The surface this nanobody covers on its target, a LysR substrate-binding domain-containing protein from Bacillota, spans helices, strands and loops, and mixes nonpolar side chains with charged ones.

Target: MFQRDKKTGLVLTEVGKEILLLARQMMSIESKIFQIANRENNLLGGTVKIGSFPAASTMILSRAIALFKKKYPFVSIELIEGTSNEVKKWVEDRVVDFGIGISPFNGYEFKLLIQDKMVGITTKKHTSSEIINLKTQQDNLVFCKSGQETAISQTLKDYKIYFDKSFIVQNAETVISMVQNHVGMGVISEFVLSSIPHNLKICEIDPLIEMEIGLIAHSFDELTPVATEFVNVIKNYQFE

Starting nanobody: EVQLVESGGGLVQAGGSLRLSCVASGITLSGNALAWYRQPPGNERDWVATIFSRYKIYADSVKGRFTVSRDNAKNTLYLQMNSLEPEDTATYYCWDQTNNIWGQGTLVTVSS

This is the structural model for those sequences.
Amino acid sequence: MFQRDKKTGLVLTEVGKEILLLARQMMSIESKIFQIANRENNLLGGTVKIGSFPAASTMILSRAIALFKKKYPFVSIELIEGTSNEVKKWVEDRVVDFGIGISPFNGYEFKLLIQDKMVGITTKKHTSSEIINLKTQQDNLVFCKSGQETAISQTLKDYKIYFDKSFIVQNAETVISMVQNHVGMGVISEFVLSSIPHNLKICEIDPLIEMEIGLIAHSFDELTPVATEFVNVIKNYQFE
Amino acid sequence: EVQLVESGGGLVQAGGSLRLSCVASGITLSGNALAWYRQPPGNERDWVATIFSRYKIYADSVKGRFTVSRDNAKNTLYLQMNSLEPEDTATYYCWDQTNNIWGQGTLVTVSS
Repeated sequence: MFQRDKKTGLVLTEVGKEILLLARQMMSIESKIFQIANRENNLLGGTVKIGSFPAASTMILSRAIALFKKKYPFVSIELIEGTSNEVKKWVEDRVVDFGIGISPFNGYEFKLLIQDKMVGITTKKHTSSEIINLKTQQDNLVFCKSGQETAISQTLKDYKIYFDKSFIVQNAETVISMVQNHVGMGVISEFVLSSIPHNLKICEIDPLIEMEIGLIAHSFDELTPVATEFVNVIKNYQFE
Repeated sequence: EVQLVESGGGLVQAGGSLRLSCVASGITLSGNALAWYRQPPGNERDWVATIFSRYKIYADSVKGRFTVSRDNAKNTLYLQMNSLEPEDTATYYCWDQTNNIWGQGTLVTVSS
């Protein structure tokens, strides 16, 4: 199940990864059986494990958790935060019941919640233009480290756009602070930006970089009763 | 200083309509996540609607009857409330979620 590796110590073999995935699936099925049995007594309990990225936690899950806990006070909620790529991996490995992530998620079930795009942020003194052309842009660019980097990277490769003057930071708040201090122009998700206070000018970018934010799972039909109820709370938010 | 001010509340009969306004001063609403909450008498403050960019999200209890909108030129958030029911009686608050700033509320009373 494990083998020694001079660089990393103990690592999981391919056989070990396969066994671990099956073991997690068995645990999920066991939890589902207990929850179905307990539903007869109106004592729905158990745990919902959710993978998310910080903006989705702020903008979507905080309200959903509040609504859910009023209805199901005995259910435990475990929230794990990371990048969209980390959330995808946690769903694939059955570490969480479901997640919120950024498309694409090939081979798994995806439920669209929000159509998102990348935008530029700048000070009013930095530019008067409402459109930032990434091909002709000469200033420093500031990006947030996240799963959104994959969508940006692919678009940049497709348009043959190369940046010698870029900063990749972990937090969106750092992007905002660096832009406010004239380090450069920020390129950030519109959805993420809406979750953080700022006074910066928001500009469109060219080329347009779009992405989808949604629920991801192995199969929504295979979720435990409590995880299904949580997903239903989110889906009943009826995004227009 | 930064301020959100609600108006447009009042007494209305069941089945009637009201439009609430929330005017911001000292802050620009454009690009922010904005919401309406309501607090029924003797109860907790409940979420009603959120607007973010072009996306509008509603609580189930108000979907199809209420419409959230904003006018960036007027720096104003709106809540159009149609087909009002006695259960809609509450103090309505606007919230700039991005900046975590609340208004002081406007009372809506729906009579049977």

Every structure and outcome here comes from computer prediction, not from an assay. Residues are numbered sequentially along each chain, not by an antibody scheme. Each step mutates the template, meaning the best design so far.

## Step 1: T98S

Problem: How does T98S affect affinity for the target?

Solution: Predicted affinity rises sharply, and this variant becomes the template. In CDR3, threonine hydrogen-bonds to the target's S194 backbone and rests against I196 and P197; the smaller serine keeps only P197. Meanwhile, binder Y55 gains hydrogen bonds to target D116 and E190 but leaves Q115, and binder A33 leaves target M59. Losing a methyl group may let the nanobody settle differently.

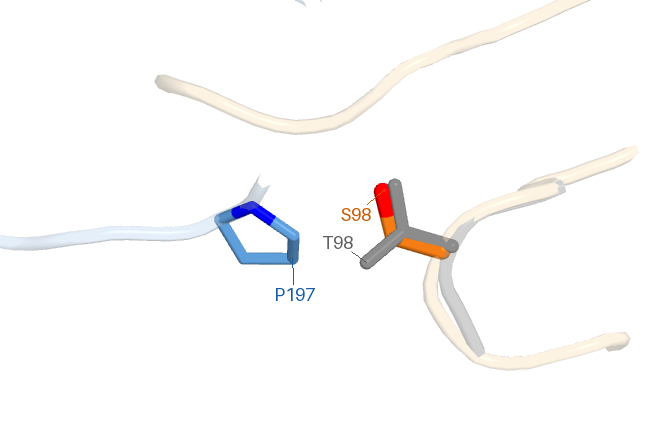
T98S beside target P197, with the old binder laid onto the new pose (old side chain gray, new orange, target blue). Throughout, dashed lines are the polar contacts of just the one model drawn; a bond that most other predictions lack is treated as absent in the text.

## Step 2: F52V and Y55T

Problem: Does F52V with Y55T improve on the template?

Solution: No, it is predicted to be a large step backward. In CDR2, F52 lies against target M59, F191 and S194, and Y55 against I114, E190, F191 and S194. The variant cannot be placed reliably. Short, branched side chains probably cover too little of this surface, though neither mutation is tested alone.

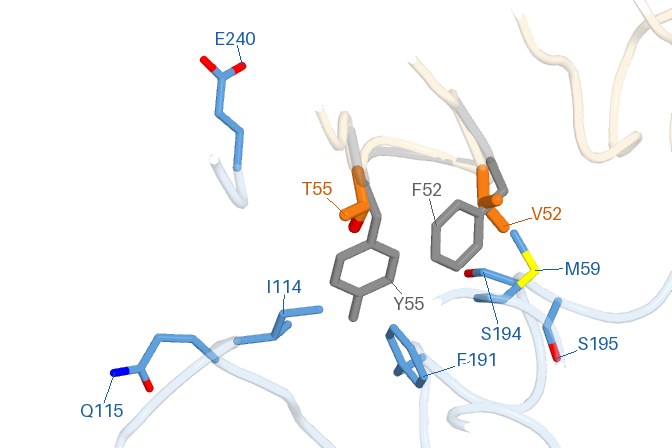
F52V and Y55T laid onto the earlier pose, near target M59, I114, F191 and S194.

## Step 3: K56N

Problem: How would you characterise the effect of K56N?

Solution: Unfavourable: modelled binding suffers badly. This CDR2 residue keeps its backbone hydrogen bond with target E240, and asparagine adds another bond to it. Elsewhere some packing is gained, but binder F52 loses target F191, and binder Y55 its bond to target E190. Those losses may outweigh the gains.

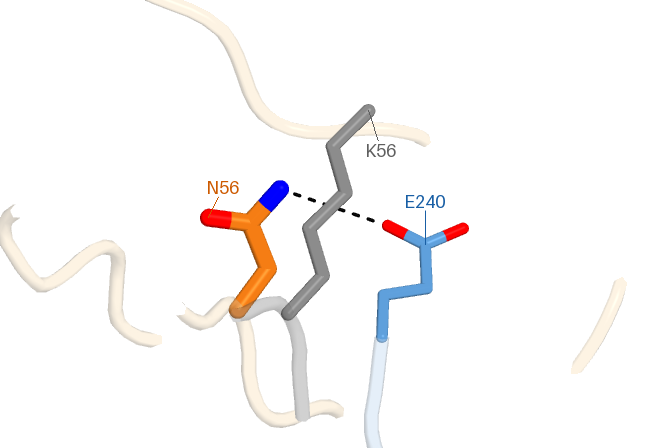
K56N beside target E240.

## Step 4: R54E

Problem: Is binding impaired by R54E?

Solution: Yes, predicted binding is severely impaired. R54, in CDR2, forms a salt bridge with target E190, whereas the variant has no dependable bound structure. Glutamate reverses the charge, probably turning attraction into repulsion.

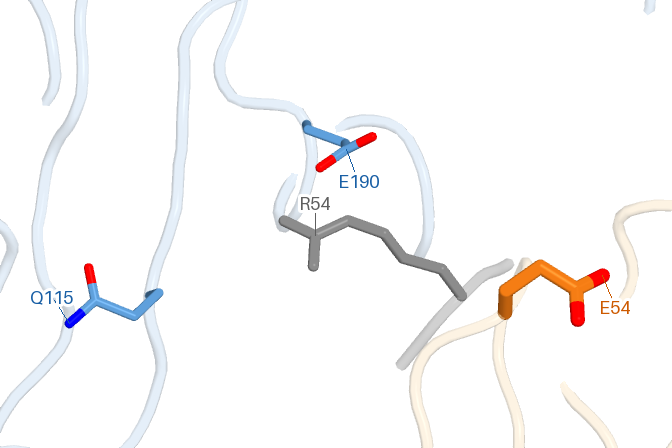
R54E laid onto the earlier pose, near target Q115 and E190.

## Step 5: S53T

Problem: What does S53T do to affinity?

Solution: Computed affinity falls steeply. This CDR2 serine hydrogen-bonds to target S194, while threonine merely leans on it. The added methyl group may crowd the site and misalign the hydroxyl.

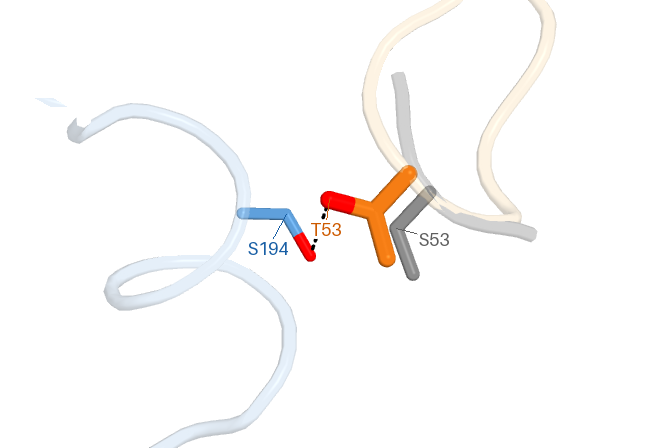
S53T beside target S194.

## Step 6: Y55F

Problem: Is Y55F an improvement on the template?

Solution: Yes, it is a predicted improvement, and it is carried forward. Phenylalanine retains the ring's contacts with target I114, E190, F191 and S194, while giving up hydrogen bonds to D116, E190 and the F191 backbone. Burying a hydroxyl means stripping away its water, and those bonds may not repay the cost.

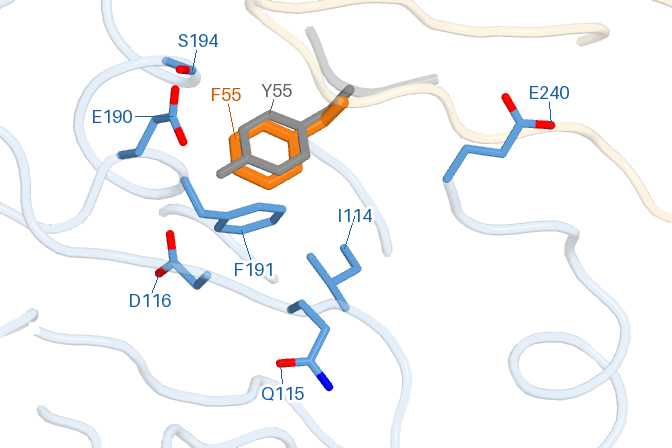
Y55F among target I114, D116, E190, F191 and S194.

## Step 7: F55R

Problem: How would you describe the effect of F55R?

Solution: Strongly unfavourable: binding is expected to suffer. The ring lying on target I114 and F191 is gone, and no convincing complex emerges. Despite acidic neighbours, this site seems to prefer a flat, nonpolar group to a flexible, charged one.

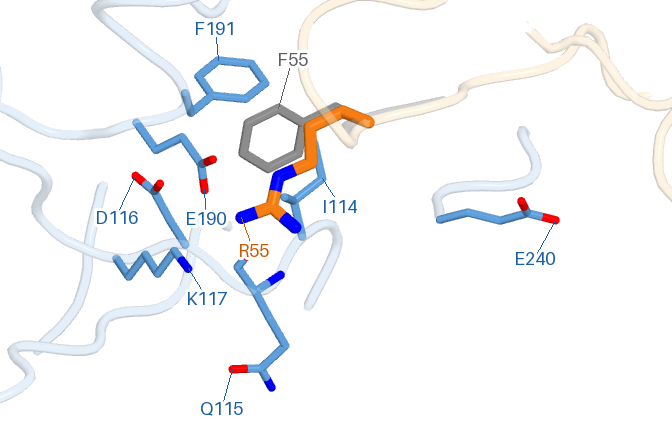
F55R laid onto the earlier pose, near target I114, D116, E190 and F191.

## Step 8: K56Y

Problem: Does K56Y impair binding?

Solution: Yes, modelled binding is much weaker. Tyrosine keeps the backbone bond to target E240 and also rests against it. Binder A33 regains target M59, but binder F55 loses target S194, and framework G64 its backbone bond to target Q238. Both replacements for K56 remove a positive charge near a glutamate, which may matter even without a salt bridge.

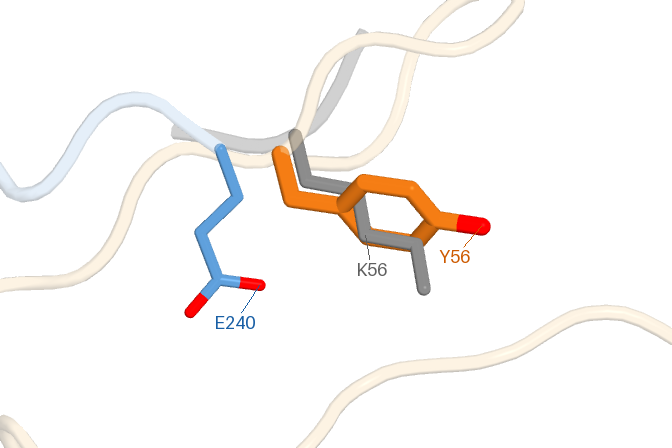
K56Y beside target E240.

## Step 9: A35W and F52S

Problem: How does affinity respond to A35W with F52S?

Solution: Predicted affinity drops greatly. In CDR1, A35 only grazes target R63; tryptophan presses against it, and binder T50 and Q97 lose their hydrogen bonds to that arginine. Binder S52 bonds to the target's S194 backbone but lacks phenylalanine's contacts with M59 and F191. Either mutation, or both, could be responsible.

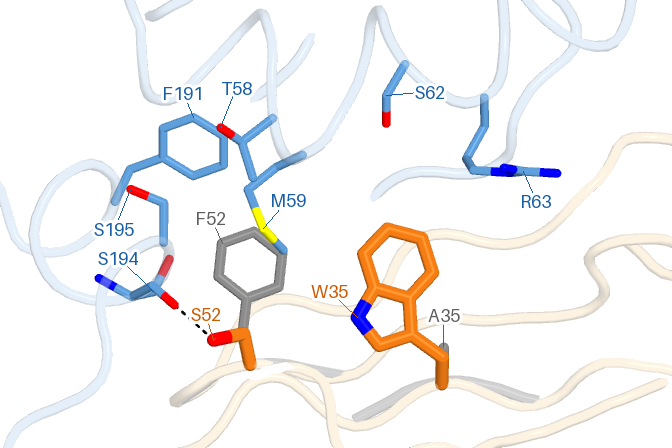
A35W and F52S near target M59, R63, F191 and S194.

## Step 10: F52W and Y58Q

Problem: Would F52W with Y58Q improve on the template?

Solution: No, the prediction is a major setback, with the binder's placement uncertain. Y58, in CDR2, pairs backbones with target Q238 and lies across Q238 and E240. Glutamine may cover them poorly, or tryptophan may be too bulky between target M59 and F191; we cannot separate the two.

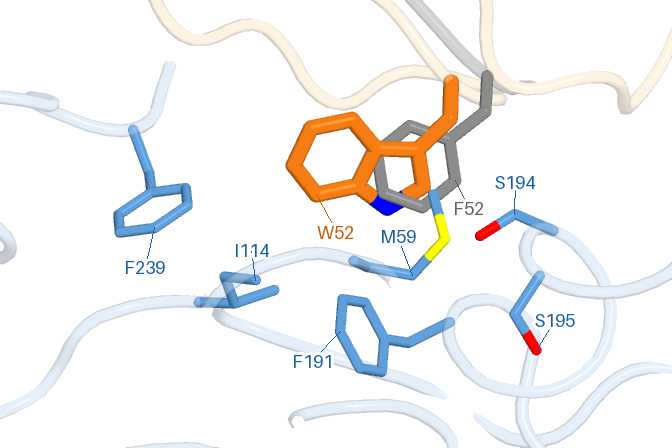
F52W near target M59, F191 and S194.

## Step 11: F52P

Problem: What sort of effect does F52P have?

Solution: A very unfavourable one: predicted binding suffers, and no trustworthy complex is found. Proline removes the ring that meets target M59, F191 and S194, and its constrained backbone may also distort CDR2.

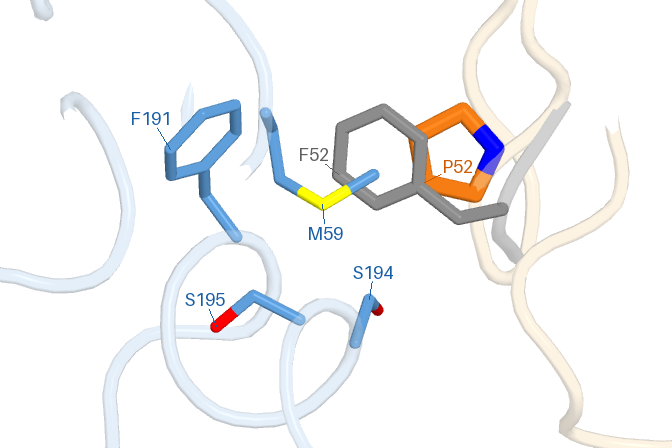
F52P laid onto the earlier pose, near target M59, F191 and S194.

## Step 12: F55L and Q97E

Problem: Is binding impaired by F55L with Q97E?

Solution: Yes, computed binding is heavily impaired, and the new contacts are uncertain. Leucine may not match the ring's fit against target I114 and F191. Q97, in CDR3, touches target M59 and hydrogen-bonds to R63; glutamate might suit that arginine but is costly to bury. The blame cannot be apportioned.

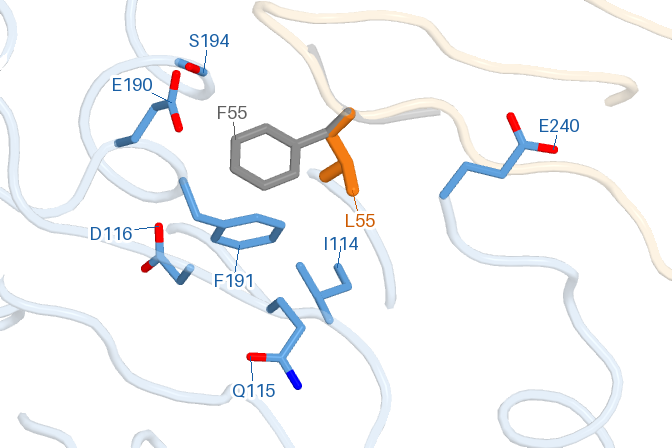
F55L laid onto the earlier pose, near target I114, E190, F191 and S194.

## Step 13: A35Q and I57Q

Problem: What happens to affinity with A35Q and I57Q?

Solution: It is predicted to decrease sharply, leaving no reliable pose. I57, in CDR2, nestles against target Y237 and F239, where polar glutamine is probably a poor match. A35Q could also contribute by crowding target R63.

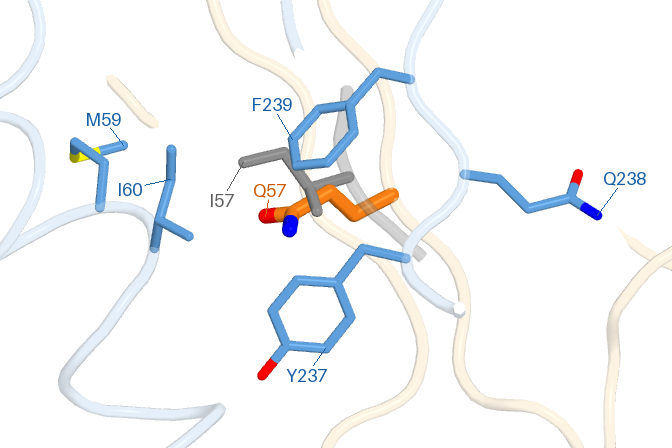
I57Q near target M59, Y237 and F239.

## Step 14: S30D and S53G

Problem: Is S30D with S53G an improvement on the template?

Solution: Yes, predicted binding improves, and both mutations are kept. Position 30, in CDR1, has no consistent target contact before or after. In this template S53 only brushes target E190 and S194, and glycine brushes just S194. These contacts do not explain the gain, and neither mutation can be credited alone.

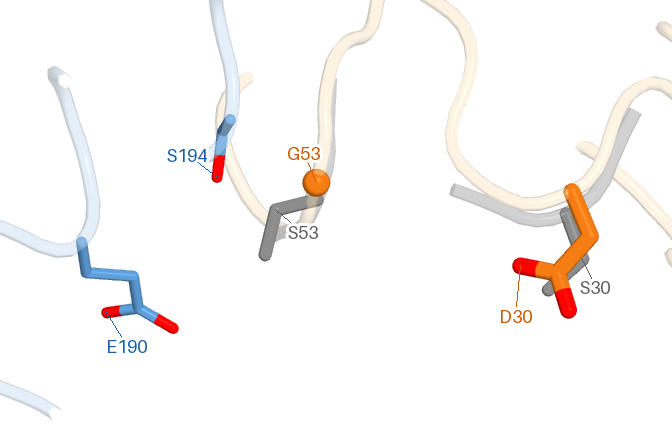
S30D and S53G, shown with target E190 and S194.

## What the predictions favour

The best design carries S30D, S53G, Y55F and T98S, and is predicted to bind far better than the starting nanobody.

Final nanobody: EVQLVESGGGLVQAGGSLRLSCVASGITLDGNALAWYRQPPGNERDWVATIFGRFKIYADSVKGRFTVSRDNAKNTLYLQMNSLEPEDTATYYCWDQSNNIWGQGTLVTVSS

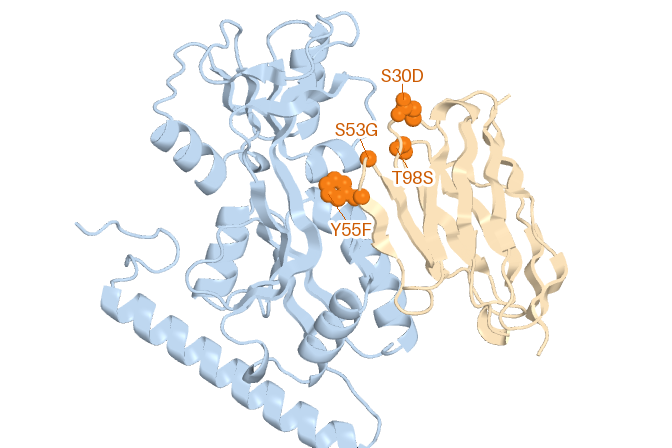
The final complex, with the target pale blue, the binder pale orange and side chains that differ from the start as orange spheres.

CDR2 carries much of the modelled interface. The predictions favour phenylalanine at binder positions 52 and 55, covering target M59, I114 and F191, with arginine at 54 facing target E190 and lysine at 56 beside target E240. Binder K56 and Y58 pair backbones with a target strand, I57 supplies nonpolar packing, and T50 and Q97 hydrogen-bond to target R63. Evidence for binder positions 57, 58 and 97 comes only from paired mutations, while T50 and the framework contacts, including D46 and W47, go untested.

At binder positions 53 and 98, the predictions favour small residues: glycine or serine at 53, and serine at 98. They argue against threonine at either, against reversing the charge at 54, and against trading the rings at 52 and 55 for smaller or charged side chains.